# Designing a nanobody against an antitermination protein

A surface built largely from β-strands poses a demanding chemical problem: its backbone needs well-aligned hydrogen-bond partners, its nonpolar side chains need cover, and its charges need water or a counter-charge. The target here, an antitermination protein from Enterobacteriaceae, presents such a surface to a 126-residue nanobody. All structures and binding effects below are estimated by computation and would have to be confirmed by experiment.

Target sequence: MKKTKFKNLLPRTEAIASLEVGDSILLAPYNDGEYAREQASIKSAAVRKGMHVALKQVMAVIEGEVVQYMIRVTRIK

Starting nanobody: EVQLVESGGGLVQPGGSLRLSCAASGRTISTFITAWFRQAPGQEREFVAGISRSGGSKLYADSVRGRFTNSRDNSKNTLYLQMNSLRAEDTAVYYCAADRVLNVGVIVVGPDFDYWGQGTLVTVSS

Residues are numbered sequentially along each chain, not by an antibody scheme. The starting design contacts the target mainly through its CDR3 loop, with a contribution from CDR2. Each candidate changes the nanobody and is compared with the current lead, initially the starting design. Target residues are identified as such throughout.

## 1. N103M

Asn103, in CDR3, packs against target Leu26 and hydrogen-bonds to its backbone. With N103M, the modelled interaction gets much weaker. No reliable pose emerges, possibly because methionine has no amide to make that bond.

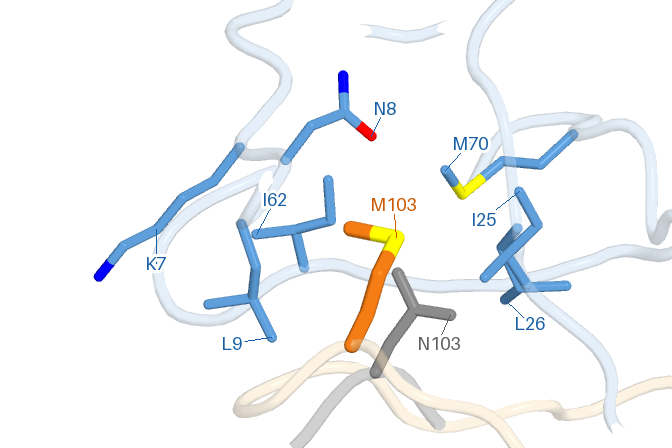
N103M near target Ile25 and Leu26, with the old side chain in gray, the new one in orange and target residues in blue. The close-ups each come from a single predicted structure, whose polar contacts are dashed; the discussion ignores those that don't recur across predictions.

## 2. V109P

V109P replaces a CDR3 valine that pairs its backbone with target Met59 and rests against target Met59 and Val67. The change is expected to hurt badly, and the binder's placement becomes uncertain. Proline lacks a backbone NH and probably disrupts the strand-like pairing.

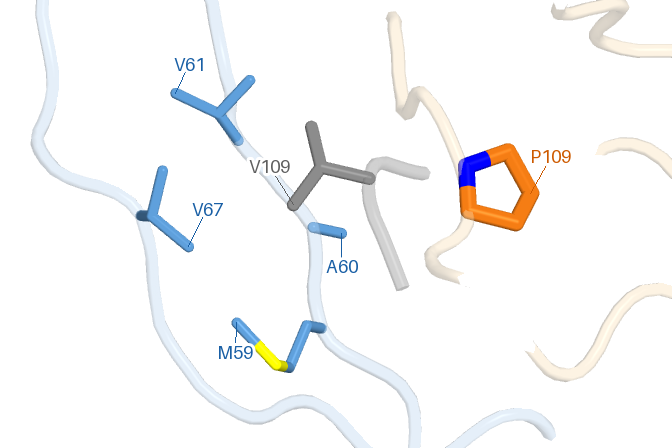
V109P, overlaid on the earlier design's pose, beside target Met59 and Val67.

## 3. N103D

N103D puts an acid in place of the amide that contacts target Leu26. This candidate is expected to be a weaker binder. Asp103 retains a hydrogen bond to that residue's backbone but no longer packs against it, suggesting that the bond alone is insufficient.

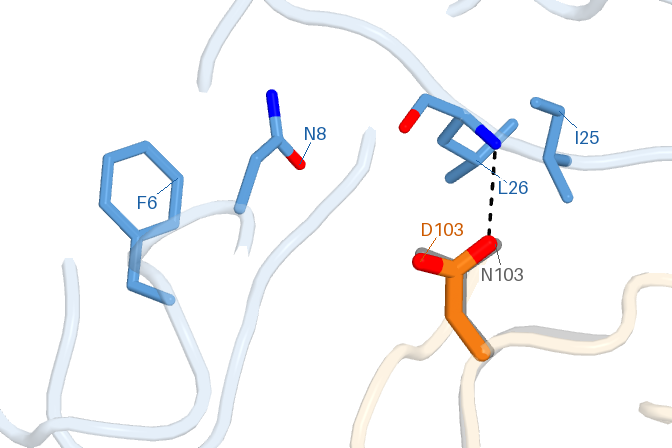
N103D near target Ile25 and Leu26.

## 4. L102T and I107V

These changes shorten two CDR3 residues: Leu102, which touches target Asp23 and pairs with the backbone of target Ser24, and Ile107, which pairs with that of target Val61. The modelled interaction gets weaker, with no dependable pose. Smaller side chains may support the pairings less well, though neither change is isolated.

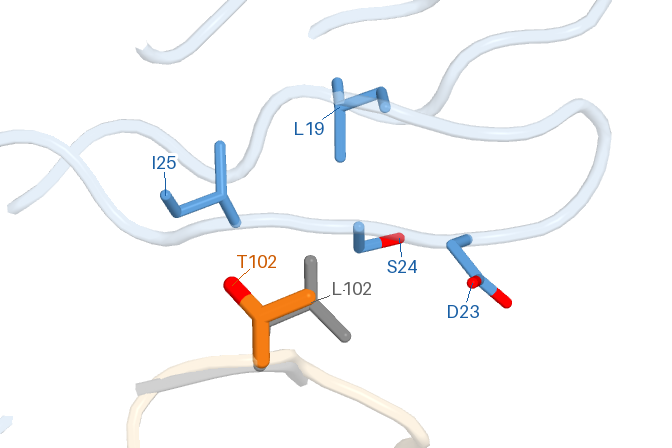
L102T beside target Asp23, Ser24 and Ile25.

## 5. S57N and N103I

Ser57, in CDR2, hydrogen-bonds to target Glu63, while Asn103 contacts target Leu26. Together, S57N and N103I are expected to hurt severely. The complex is poorly defined; another nonpolar residue at 103 is a plausible cause, but Asn57 may contribute.

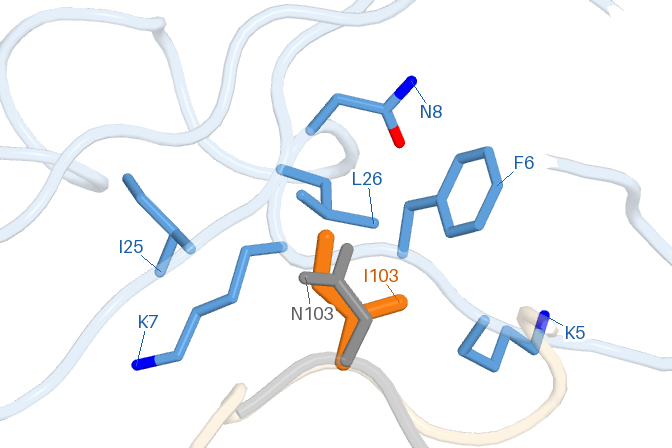
N103I near target Asn8, Ile25 and Leu26.

## 6. T28A and D99T

Thr28, in CDR1, has no consistent target contact, whereas Asp99, in CDR3, forms a salt bridge with target Arg72. With T28A and D99T, the modelled interaction is essentially unchanged. Thr99 hydrogen-bonds to the same arginine, so a neutral polar partner may suffice.

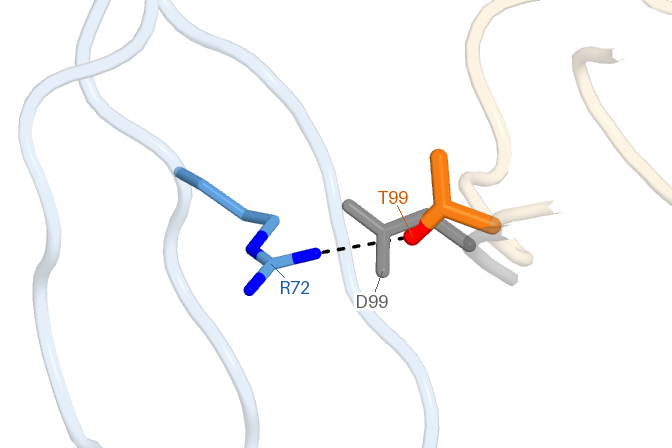
D99T beside target Arg72.

## 7. R100L and V106Y

In CDR3, Arg100 forms a salt bridge with target Asp23 and a backbone bond with target Ser24, and Val106 leans on target Leu26. The candidate carrying R100L and V106Y is expected to be a far weaker binder. It has no credible pose, and the lost charge, the bulky ring or both could be responsible.

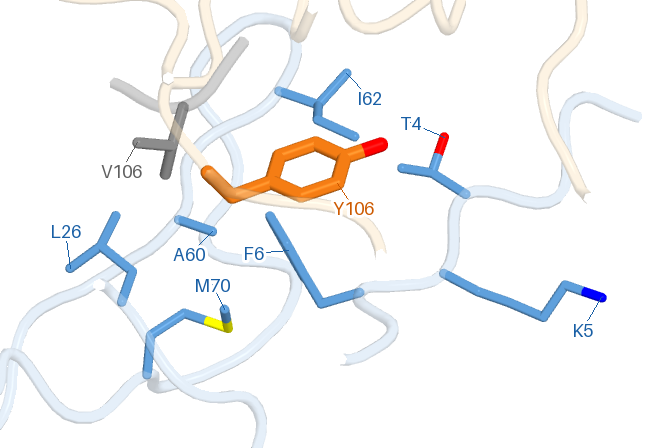
V106Y among target Leu26, Ala60, Ile62 and Met70.

## 8. L59Y

Leu59, in CDR2, only grazes target Val61. L59Y is expected to help, and this candidate becomes the current lead. Tyr59 packs against target Val61 and Val67, while the binder's Val106 and Ile107 gain packing on target Ile62 and Val61, respectively. The ring probably covers a nonpolar patch that leucine scarcely reaches.

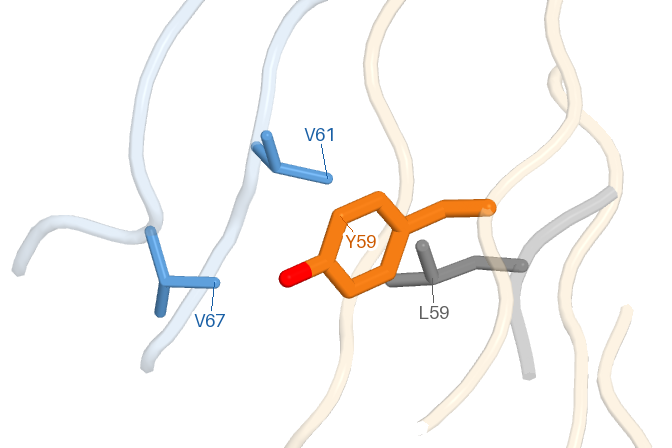
L59Y beside target Val61 and Val67.

## 9. D99T and V109S

D99T alters the partner of target Arg72, and V109S the residue lying against target Met59 and Val67. The modelled interaction gets far weaker, and no pose is trustworthy. Since Thr99 was tolerated in candidate 6, the likelier cause is serine's poor cover of the nonpolar patch.

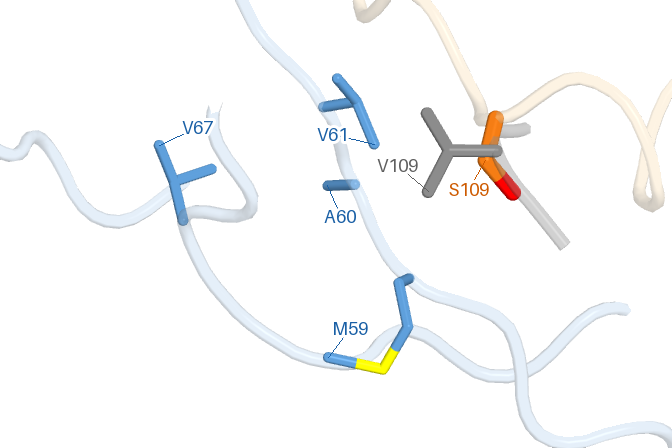
V109S near target Met59 and Val67.

## 10. S57Y and L102K

S57Y replaces the serine bonded to target Glu63, and L102K the leucine against target Asp23 and Ser24. This candidate is expected to be a stronger binder and becomes the current lead, retaining Tyr59.

Tyr57 lies across target Val61, Ile62 and Glu63. Lys102 keeps the backbone bond to target Ser24, packs against target Ser18, Asp23 and Ile25, and forms a salt bridge with that aspartate. Elsewhere, the binder's Val104 reaches target Asn8, while its Val101 and Val106 lose packing on target Leu26 and Ile62, respectively. Both broader cover and better charge matching are plausible gains, but their shares cannot be separated.

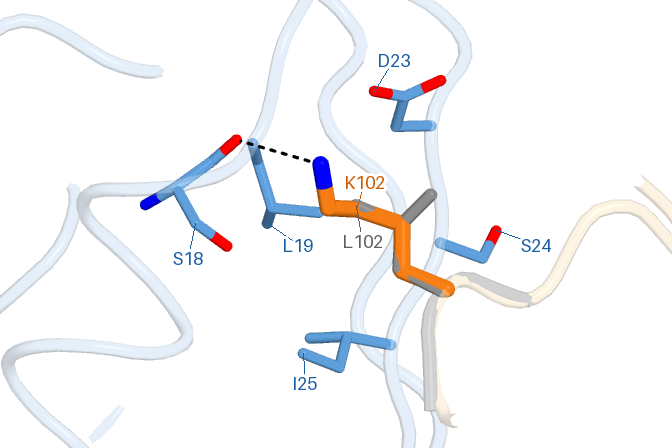
L102K near target Ser18, Asp23, Ser24 and Ile25.

## 11. Y57R and G110I

Tyr57 covers target Val61 through Glu63, and Gly110, in CDR3, pairs with the backbone of target Met59. Y57R with G110I is expected to hurt considerably. Arg57 merely brushes target Gly64, and Ile110 hardly meets target Val58 and Met59. Losing the ring's cover, the backbone bond or both probably explains the result.

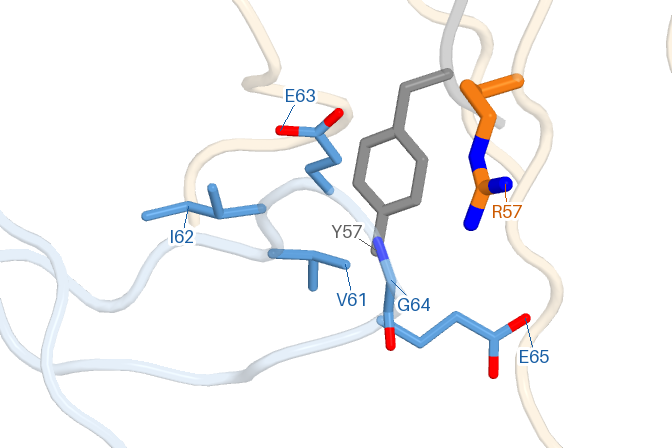
Y57R near target residues Val61 through Glu65.

## 12. N103S

N103S shortens the side chain that contacts target Leu26. The modelled interaction gets weaker. Like aspartate, serine keeps the hydrogen bond but loses the packing, and the binder's Lys102 and Ile107 also shed contacts. Gains at its Val101 and Gly105 apparently do not compensate.

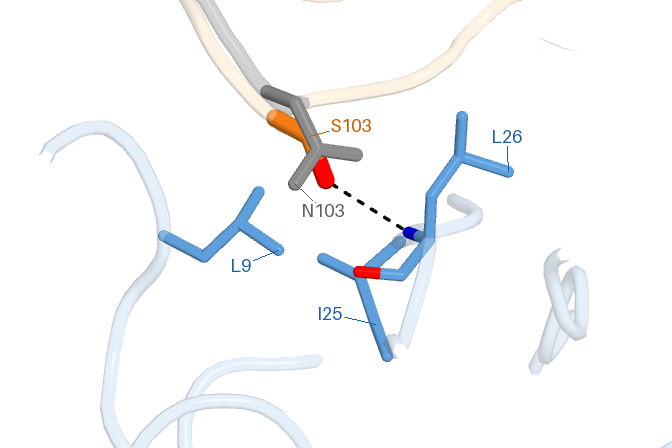
N103S near target Leu9, Ile25 and Leu26.

## 13. V109F

V109F enlarges the side chain resting on target Met59 and Val67. A much weaker binder is expected, with no settled pose. Phenylalanine is nonpolar like valine, so shape is the likely problem.

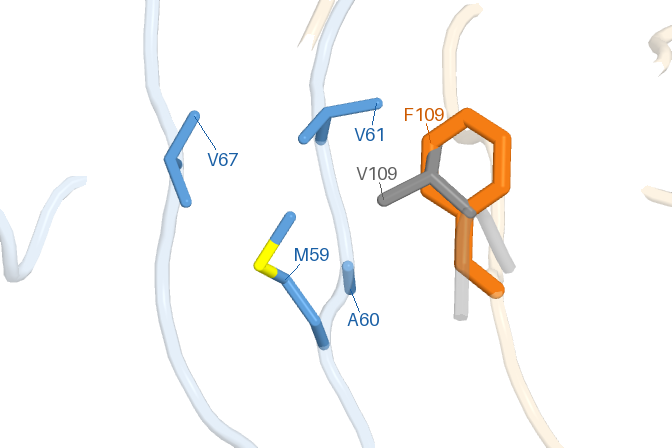
V109F, with target Met59, Ala60, Val61 and Val67.

## 14. V106I and I107T

Val106 touches target Leu26, while Ile107 both packs on target Val61 and pairs with its backbone. Under V106I and I107T, the modelled interaction gets much weaker. Ile106 extends to target Ala60, Ile62 and Met70, but Thr107 keeps only the backbone bond, and the binder's Lys102 and Val104 lose contacts. Polarity at 107 may be the cost, although crowding at 106 cannot be excluded.

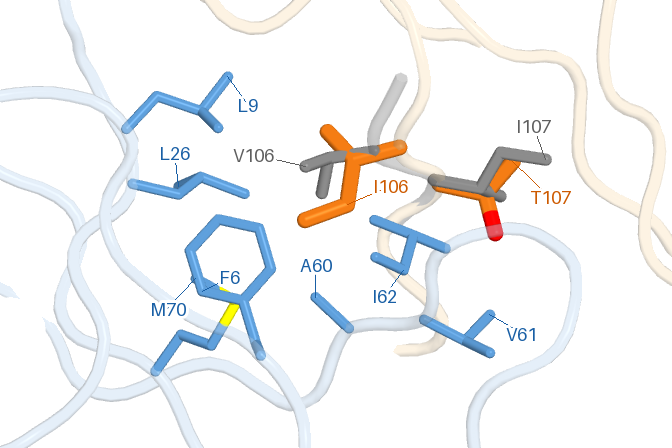
V106I and I107T near target Leu26, Val61, Ile62 and Met70.

## 15. D99A and V101N

Asp99 is the partner of target Arg72, and Val101, in CDR3, sits against target Ser24. The combination of D99A and V101N is expected to hurt greatly, leaving the pose unresolved. Alanine cannot offer the polar contact that threonine preserved, and asparagine may pack poorly; either could matter.

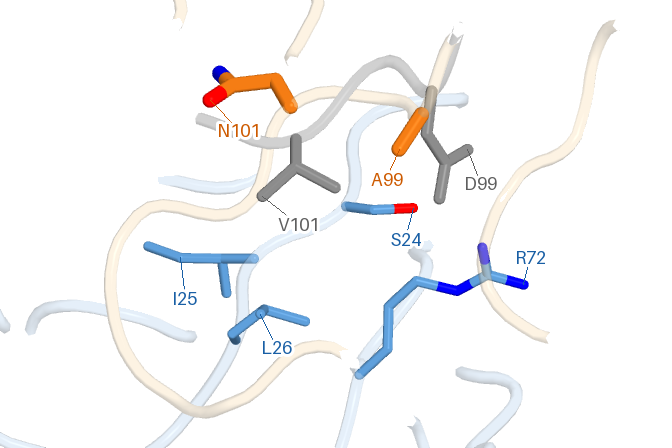
D99A and V101N, overlaid on the earlier design's pose, near target Ser24 and Arg72.

## 16. I107K

I107K places a charged side chain where isoleucine lies against target Val61. This candidate is expected to be a far weaker binder and lacks a reliable pose. Flexible, charged lysine is probably a poor substitute for a branched hydrocarbon here.

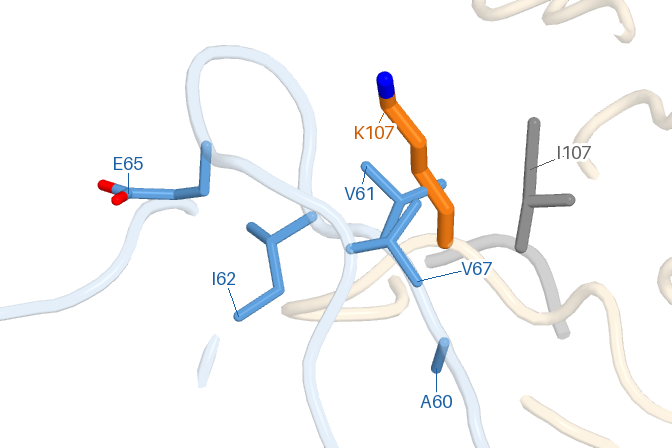
I107K, overlaid on the earlier design's pose, near target Val61 and Val67.

## 17. G105A and G110F

G105A and G110F add side chains to two CDR3 glycines: Gly105 skims target Asn8 and Val61 through Glu63, and Gly110 pairs with target Met59. The modelled interaction gets weaker. Yet Ala105 packs on target Asn8, and Phe110 keeps its backbone bond while packing on target Met59. The contacts do not explain the decline; backbone strain is one possibility.

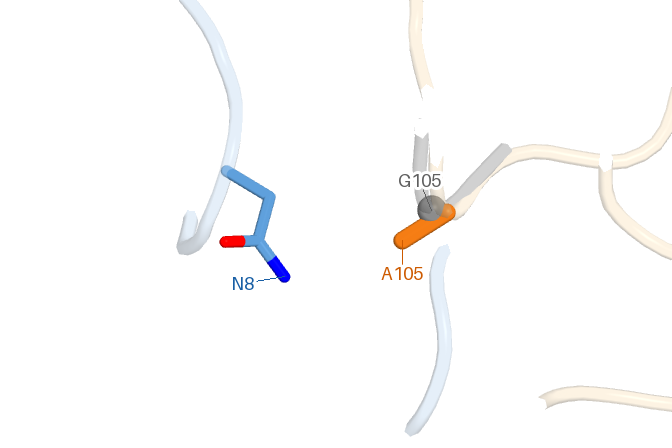
G105A beside target Asn8.

## 18. K102R and V109W

Lys102 forms a salt bridge with target Asp23, and Val109 contacts target Met59 and Val67. K102R with V109W is expected to hurt severely, and no convincing pose is found. Tryptophan is the likelier cause, given the result with phenylalanine at 109, but arginine is untested alone.

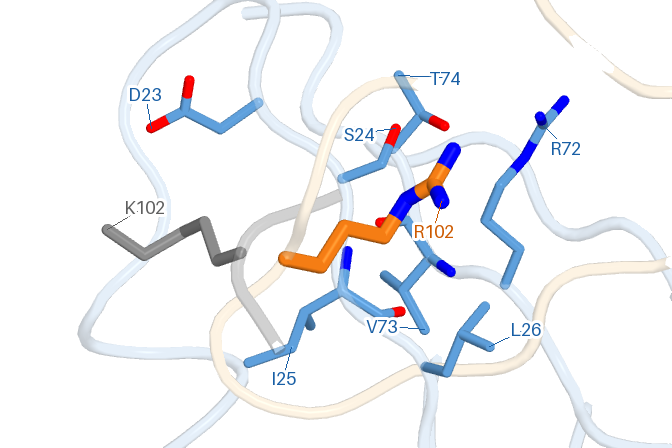
K102R, overlaid on the earlier design's pose, near target Asp23, Ser24 and Ile25.

## 19. G105R and D112W

Gly105 lightly touches the target near Asn8 and Glu63. Asp112, also in CDR3, packs on target Lys56 and Val58, forms a salt bridge with that lysine and makes a backbone hydrogen bond to target Arg72. With G105R and D112W, the modelled interaction stays about the same.

Arg105 gains a salt bridge and a backbone bond with target Glu63. Trp112 packs on target Lys56, Val58 and Met59 but gives up the aspartate's polar contacts, and the binder's Gly110 loses its backbone bond. Gains and losses may roughly cancel, and the current lead stands.

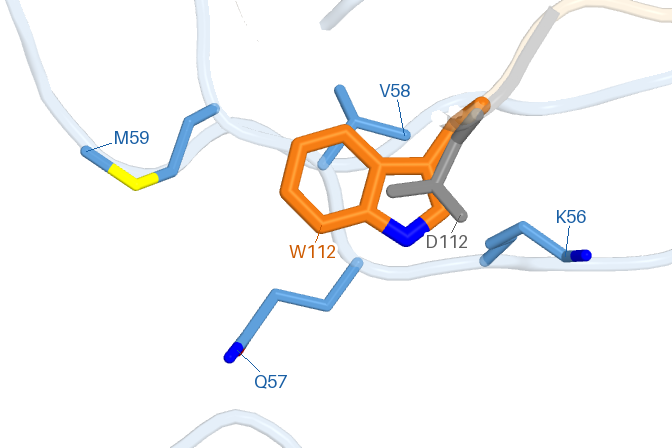
D112W near target Lys56, Val58 and Met59.

## What this target wants from a binder

The best design is candidate 10, which carries S57Y, L59Y and L102K. It is expected to be a much stronger binder than the starting design, although its predicted interface is only moderately certain.

Final nanobody: EVQLVESGGGLVQPGGSLRLSCAASGRTISTFITAWFRQAPGQEREFVAGISRSGGYKYYADSVRGRFTNSRDNSKNTLYLQMNSLRAEDTAVYYCAADRVKNVGVIVVGPDFDYWGQGTLVTVSS

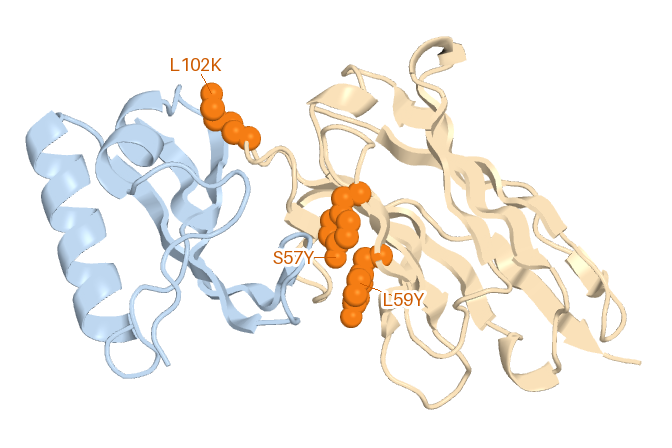
The final complex, with the target in pale blue, the binder in pale orange and side chains that differ from the start as orange spheres.

The predictions favor a CDR3 that pairs its backbone with the target's strands, using binder positions 102, 107, 109 and 110 against target Ser24, Val61 and Met59. They favor branched nonpolar side chains along this stretch, particularly Ile107 and Val109, and Asn103, which both packs on target Leu26 and hydrogen-bonds to its backbone. In CDR2, they favor tyrosine at 59 over target Val61 and Val67. Tyr57 and Lys102 are supported as a pair.

Complementary charges complete the modelled interface: the binder's Arg100 and Lys102 meet target Asp23, its Asp99 and Asp114 meet target Arg72, and its Asp112 meets target Lys56. Positions 99 and 112 appear to allow some latitude.

The predictions argue against replacing Asn103, especially with a nonpolar residue, against proline or aromatic rings at 109, and against lysine at 107. Less directly, from paired changes, they discourage small polar residues at 107 and 109 and bulk at 110.